Tuning a nanobody against thioredoxin

The surface this nanobody covers lies around the active site of an alphaproteobacterial thioredoxin. It is built mostly from loops, with a little helix alongside, and includes a tryptophan and a stretch of exposed backbone.

Target sequence: MKEVTDATFKSEVLNSGKPVLVKFGAEWCGPCRMLAPILEEVLAAESANFGIVSVDVDNCPKISAEYGIQSLPTMILFKGGENVAQFMGMMQKEDVISRVKEVI

Starting nanobody: EVQLVESGGGLVQAGGSLRLSCAASGSISFIGLSRWYRQAPGKQRELVASIDSDDITKYVDSVKGRFTISRDNAENTLYLQMNSLKPEDTAVYYCWDADPGYLANFYWGQGTQVTVSS

This is the structural model for those sequences.
């Protein structure tokens, strides 16, 4: 799962040709570490339909502030450069897939 | 409502000392991961010091041996003792705290100005 930064967010997320699920996390966030392998499984199953990238809020203060991130983990789904859905907290693989597919 | 409020900033001559305090309101307690950041004019905000739930402290190299992060859980206050201050330490200093738990929330203070004159 690719990590994006304040410098690469526009090109990797906003200008993506397909929907992108963005996971906001941090190294100090235990649930974020548990979510990472779940999202790798989702990506392996769904890479043709949407991408998944990560943002570390400690390294990306501009993007985190722009989207008002105050709770971790938070996932935001972008489609056509627009924030079209948000999910907060831990989720299982099947829940992630179904919620994303309802929107895309 | 949860707020972090810094105090103790001001103008000080090089070589001097200041002690910053961060008071928390609401349900915040400084028992998890707490940090001090600073932002100098025209620069990005940078981490200065952290203290985790095991009281392990970390510092950016430029302040090691001069700054000490600490907390007083009875007073619900986070501190930054700044000794041997240099003009390069001039910045707005921010308190930061993350709640431990299943959904990790984090909070920023409003900042306090520290100005070190030569």
């Amino acid at each position: 799962m690719k990590e994006v930064t304040d410098a690469t967010f526009k090109s990797e997320v906003l200008n993506s040709g397909k929907p992108v699920l963005v996971k906001f996390g941090a190294e100090w966030c235990g649930p974020c570490r548990m979510l990472a392998p779940i999202l790798e499984e989702v990506l392996a199953a769904e890479s043709a339909n949407f991408g998944i990238v990560s943002v570390d809020v400690d390294n990306c203060p501009k993007i985190s502030a722009e989207y008002g991130i105050q709770s971790l983990p938070t996932m935001i789904l972008f489609k056509g450069g627009e924030n079209v859905a948000q999910f907060m907290g831990m989720m299982q693989k099947e829940d992630v897939i179904s919620r994303v597919k309802e929107v895309i | 409502e949860v707020q972090l409020v810094e105090s103790g900033g001001g103008l000080v001559q090089a070589g001097g000392s200041l002690r910053l305090s961060c008071a928390a309101s609401g349900s915040i307690s400084f028992i998890g991961l707490s940090r001090w950041y600073r932002q100098a004019p025209g620069k990005q905000r940078e981490l200065v010091a952290s203290i985790d739930s095991d009281d392990i402290t970390k510092y950016v190299d430029s302040v090691k041996g001069r700054f000490t992060i600490s907390r007083d859980n009875a007073e619900n206050t986070l501190y930054l003792q700044m000794n041997s201050l240099k003009p390069e330490d001039t910045a707005v200093y921010y308190c930061w705290d993350a709640d431990p738990g299943y959904l990790a929330n984090f909070y920023w203070g409003q900042g306090t100005q520290v100005t070190v004159s030569s």

Residues are numbered sequentially along each chain, not by an antibody scheme. Every structure and effect described here is a model's prediction, and none has been checked at the bench. Each variant is made from the current lead, the best design so far, and compared with it. Substitutions are always in the nanobody, and the starting design is the first lead.

1. What does L33->R do in CDR1? L33 rests against the target's W28. The substitution is expected to hurt, and the variant has no reliable binding pose. Leucine offers the tryptophan ring a compact, oily surface, and a long, charged arginine is probably harder to fit there.

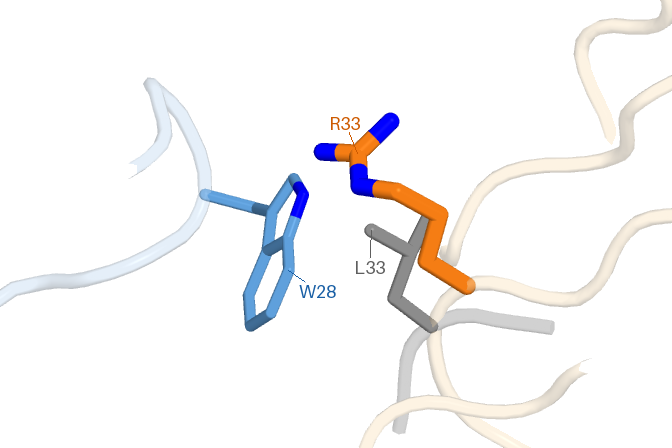
L33->R beside the target's W28, with the old side chain in gray, the new one in orange and target residues in blue. These views use one predicted model apiece and draw its polar contacts as dashes; a bond that most other predictions lack is treated as absent in the text.

2. How does R35->S fare? R35, also in CDR1, forms a salt bridge with the target's D58. Predicted binding is reduced, and the model cannot place the nanobody with confidence. Serine is short and neutral, so the likely cost is the lost charge pair.

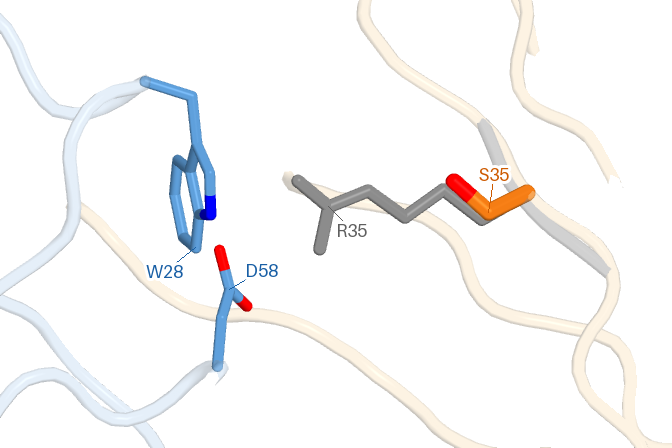
R35->S near the target's W28 and D58, overlaid on the lead's pose.

3. What happens when R35->Y is paired with F106->D? R35 holds the salt bridge to D58, while F106 in CDR3 lies against the target's W28, V57, I69, Q70 and L72 and makes a backbone hydrogen bond with Q70. The pair comes out behind in the prediction, with no dependable pose. One substitution removes a positive charge and the other puts a negative one among largely nonpolar neighbors. Either could be responsible.

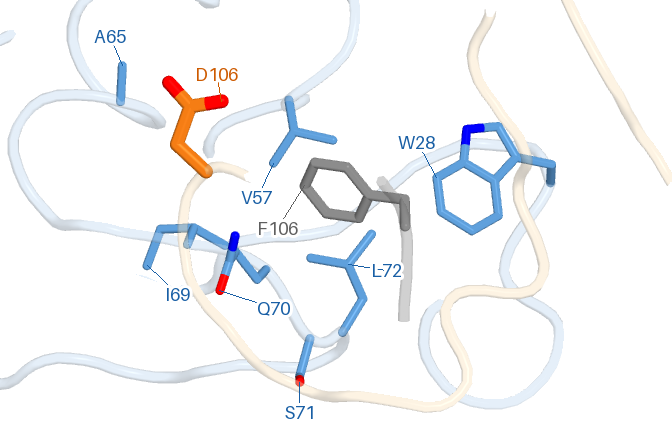
F106->D with the target's W28, V57, A65, I69, Q70, S71 and L72, overlaid on the lead's pose.

4. Can R35->Q stand in for the arginine that pairs with the target's D58? Predicted binding falls, and no clear pose emerges. Glutamine is fairly long and can donate hydrogen bonds, which suggests that polarity is not enough without arginine's charge or full reach.

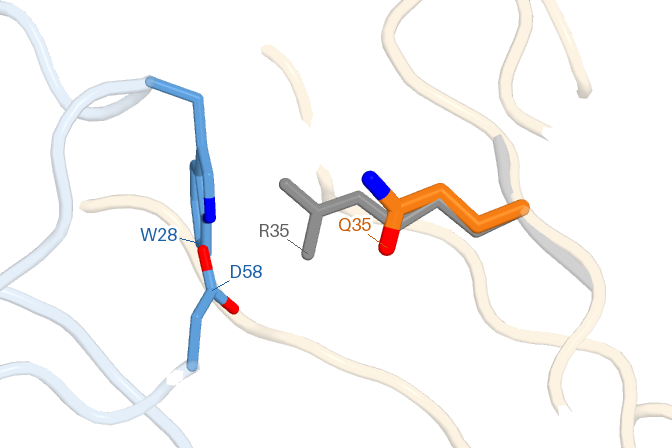
R35->Q near the target's W28 and D58, overlaid on the lead's pose.

5. What about a hydrophobic side chain, R35->L? This again replaces the partner of the target's D58. It is expected to hurt, and the placement of the nanobody becomes uncertain. Leucine has nothing to offer a carboxylate and may leave it poorly solvated.

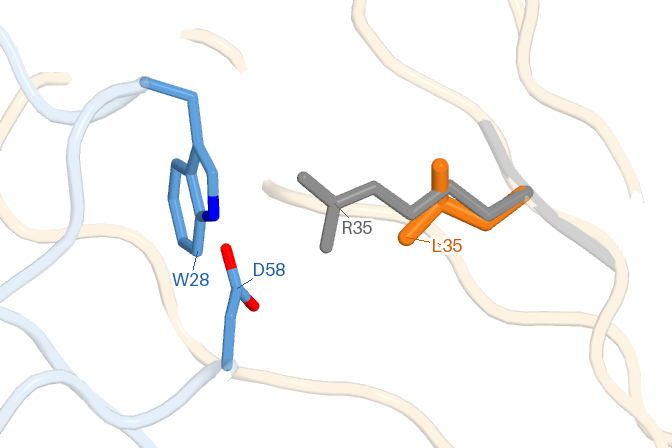
R35->L near the target's W28 and D58, overlaid on the lead's pose.

6. What does Y102->F change in CDR3? Y102 leans on the target's M90, and the substitution removes only its hydroxyl. Predicted binding is essentially unchanged, so the lead stays. F102 just grazes the target's P31 and L72, suggesting that neither the hydroxyl nor steady contact with M90 is essential.

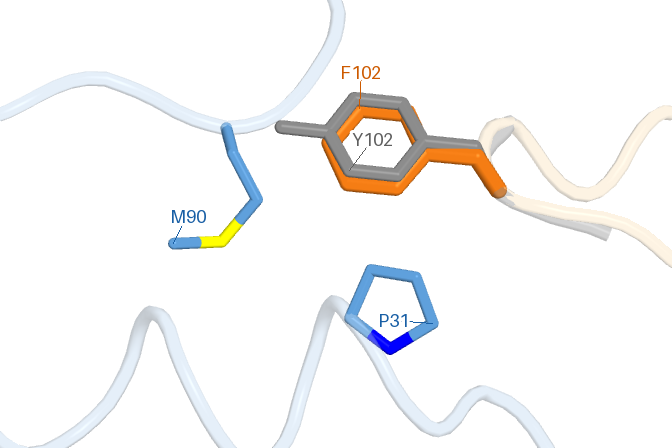
Y102->F with the target's P31 and M90.

7. How does W96->I affect the interface? W96 in CDR3 sits against the target's W28. The variant comes out behind in the prediction and lacks a trustworthy pose. Isoleucine is hydrophobic too, so the tryptophan's size or broad aromatic face is probably what counts.

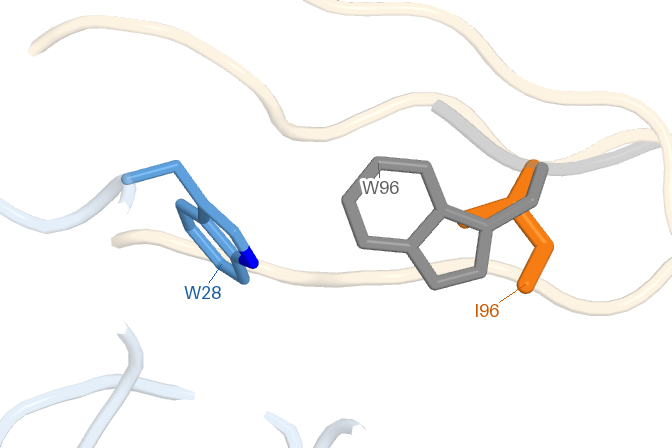
W96->I beside the target's W28, overlaid on the lead's pose.

8. Does Y102->N suit the spot where tyrosine meets the target's M90? Predicted binding is reduced, and the model settles on no convincing pose. Since phenylalanine is tolerated and asparagine is not, a ring or nonpolar bulk seems useful here, perhaps partly to support the loop.

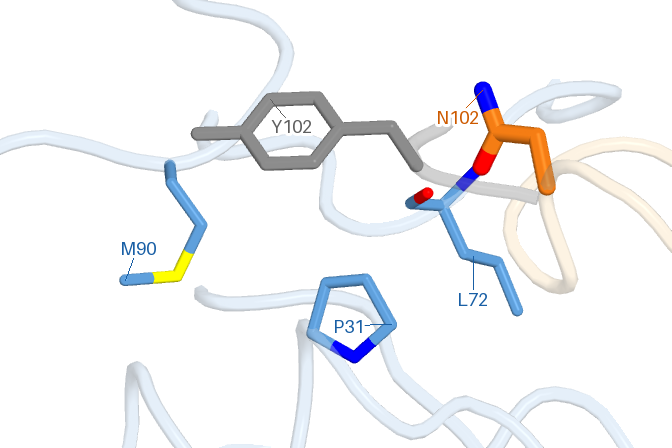
Y102->N with the target's P31, L72 and M90, overlaid on the lead's pose.

9. What comes of R35->P, at the salt bridge with the target's D58? This substitution is expected to hurt, and it leaves the pose in doubt. Proline may strain the backbone, but the simplest explanation is shared with every replacement so far at this position: none carries a positive charge.

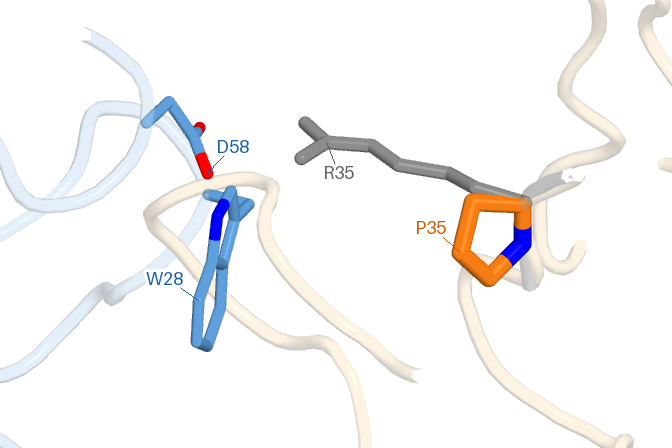
R35->P near the target's W28 and D58, overlaid on the lead's pose.

10. Is there room for A98->T? The methyl group of A98, in CDR3, touches the target's W28. The prediction is about level with the lead, which is kept. The variant has no reliable pose, however, so contacts cannot explain the tie, and it is weak evidence that threonine fits.

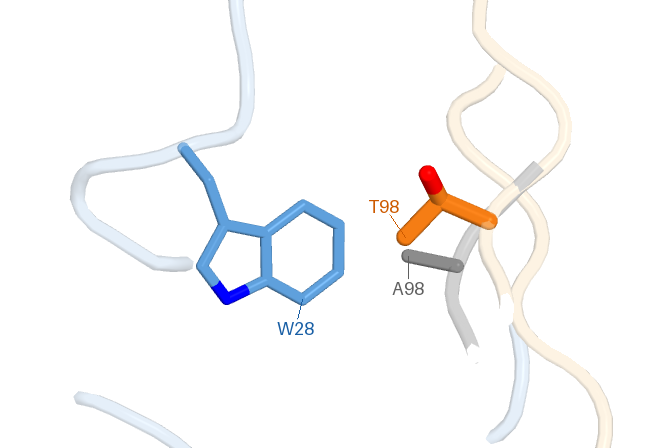
A98->T beside the target's W28.

11. What does A104->V do? A104 in CDR3 touches the target's W28 and forms a backbone hydrogen bond with L72. Predicted binding is greatly improved, and this variant becomes the current lead. V104 keeps both interactions and also reaches C29 and P31 in the target's active site. Its two extra methyl groups probably fill nonpolar space that alanine leaves open.

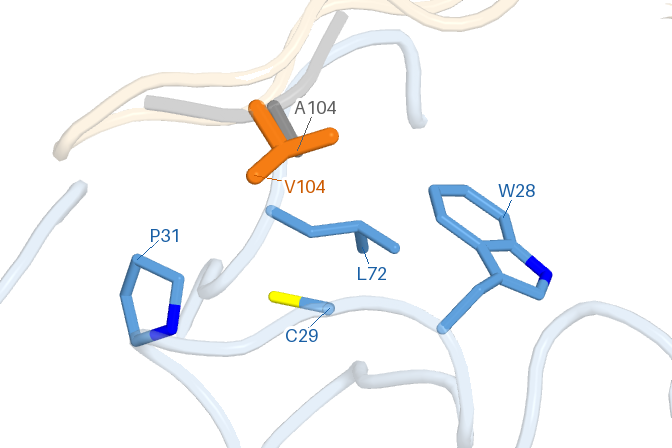
A104->V with the target's W28, C29, P31 and L72.

12. How does F106->D fare on its own? In the current lead, F106 contacts the target's W28, I69, Q70 and L72, with a backbone hydrogen bond to Q70. The variant comes out far behind in the prediction, with no credible pose. Aspartate gives up the ring's packing and probably pays heavily to shed water in this hydrophobic patch.

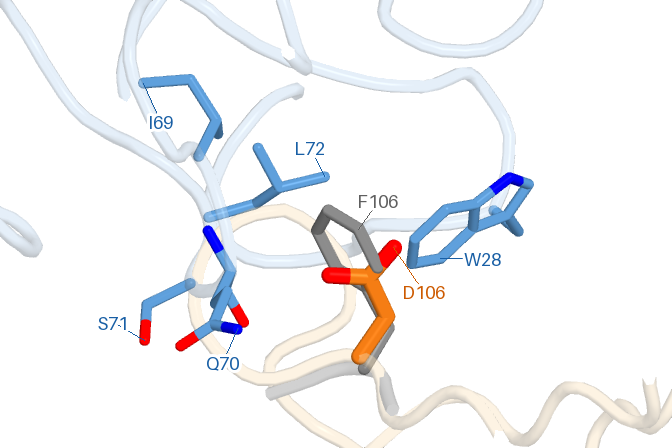
F106->D with the target's W28, I69, Q70, S71 and L72, overlaid on the lead's pose.

13. Does swapping isomers, L103->I, make a difference? L103 in CDR3 lies against the target's S71, L72 and M88. The substitution is expected to help, and it joins V104 in the lead. I103 rests on the target's G89 instead, and this shift does not by itself explain the gain. Isoleucine branches closer to the backbone, which may favor an extended shape for this part of the loop.

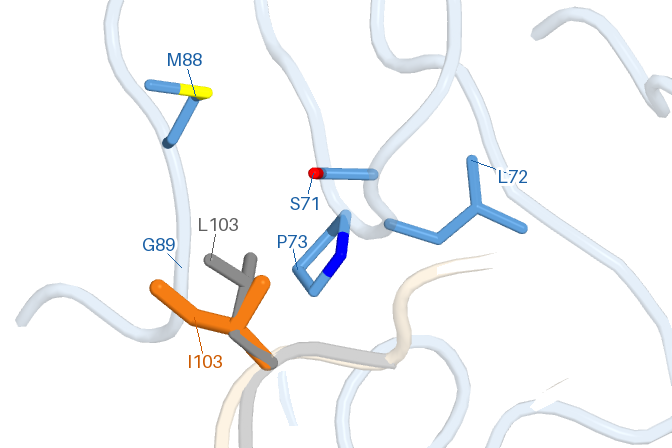
L103->I with the target's S71, L72, P73, M88 and G89.

14. What is the effect of N105->R? N105 in CDR3 makes a hydrogen bond with the target's S71. Predicted binding is reduced. R105 only brushes Q70 and S71, and although the nanobody's F106 picks up contact with S71, that apparently does not make up for the missing hydrogen bond.

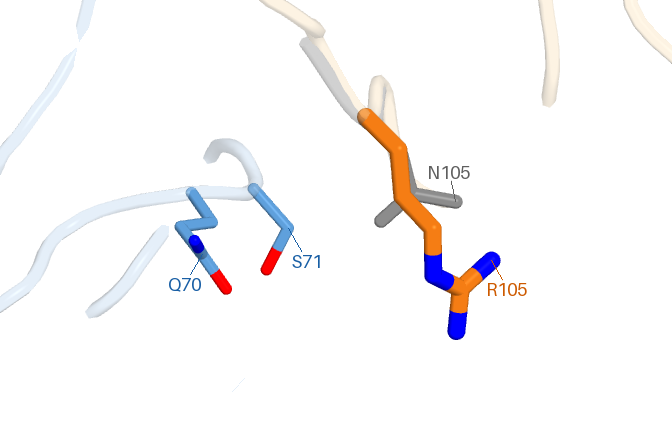
N105->R with the target's Q70 and S71.

15. What do D99->Q and F106->L do together? D99 in CDR3 has no consistent contact with the target, while F106 touches the target's W28, I69, Q70 and L72. The pair comes out ahead in the prediction, and both substitutions enter the lead. Q99 likewise has no steady partner. L106 keeps W28, L72 and Q70, including the backbone hydrogen bond, but loses I69. Elsewhere, the nanobody's V104 loses its packing against W28, and N105 its hydrogen bond to S71. These losses do not account for a gain, and neither substitution can be credited alone.

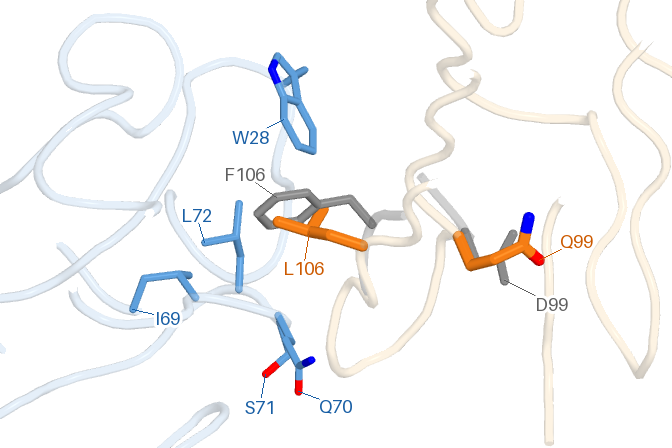
F106->L and D99->Q, with the target's W28, I69, Q70, S71 and L72.

16. How do L33->F and N105->H work as a pair? L33 rests on the target's W28, and N105 now only skims Q70 and S71. Together they are expected to hurt. F33 still meets W28, H105 stays as peripheral as the asparagine, and the nanobody's V104 regains contact with W28. The contacts give no clear reason for the decline, which could come from either substitution.

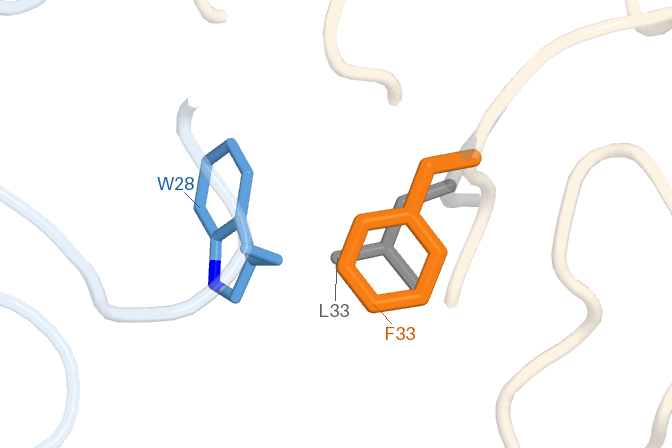
L33->F beside the target's W28.

17. What happens with V104->S? V104 sits against the target's C29 and P31 and makes a backbone hydrogen bond with L72. Predicted binding drops sharply. S104 keeps the hydrogen bond but loses the packing. Taken with the alanine comparison, this points to valine's nonpolar bulk as the source of its advantage.

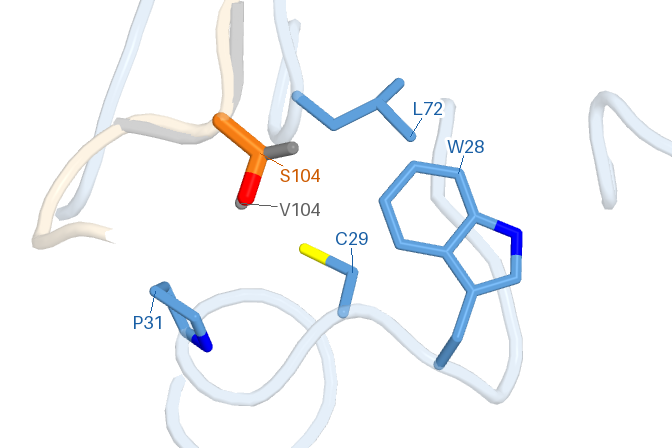
V104->S with the target's W28, C29, P31 and L72.

18. How does N105->R fare in the current lead, where N105 makes only glancing contact with the target's Q70 and S71? Predicted binding is about the same, and the lead stays. R105 touches those residues just as lightly. The earlier penalty probably came from breaking a hydrogen bond that this lead no longer has, showing how a substitution's effect can depend on the rest of the design.

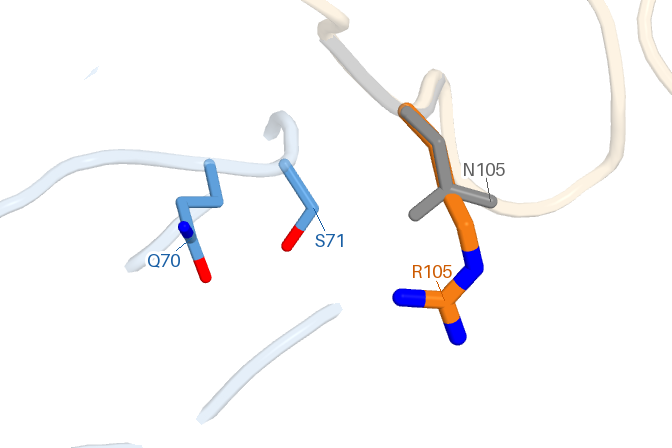
N105->R with the target's Q70 and S71.

The best design overall carries D99->Q, L103->I, A104->V and F106->L, all in CDR3. Its predicted binding is far better than that of the starting nanobody, and its interface is modelled with confidence.

Final nanobody: EVQLVESGGGLVQAGGSLRLSCAASGSISFIGLSRWYRQAPGKQRELVASIDSDDITKYVDSVKGRFTISRDNAENTLYLQMNSLKPEDTAVYYCWDAQPGYIVNLYWGQGTQVTVSS

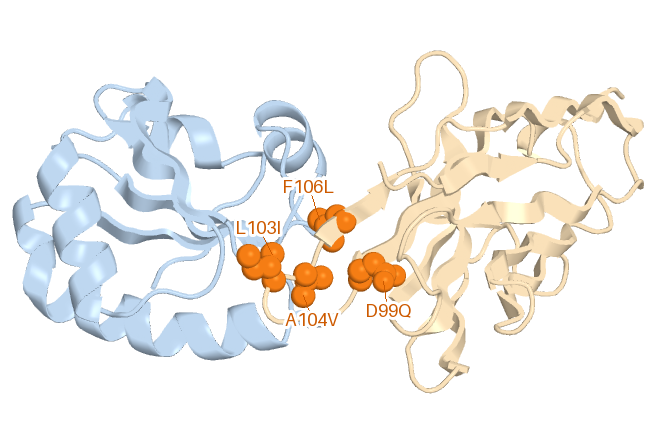
The final complex, with the target in pale blue, the nanobody in pale orange and side chains that differ from the start as orange spheres.

For this target, the predictions favor surrounding W28 with nonpolar side chains, here the nanobody's L33, W96, A98 and L106. They favor a compact, branched hydrophobe at nanobody position 104, where valine covers the target's C29 and P31, and an arginine at 35 to pair with the target's D58. The backbone at 104 and 106 hydrogen-bonds to the target's L72 and Q70, and isoleucine is preferred to leucine at 103, between them and an aromatic residue at 102. At 105, asparagine seems to matter mainly when it can hydrogen-bond to the target's S71.

The predictions argue against neutral replacements for R35, arginine at 33, shrinking W96 to isoleucine, small polar side chains at 102 or 104, and aspartate in the hydrophobic patch at 106.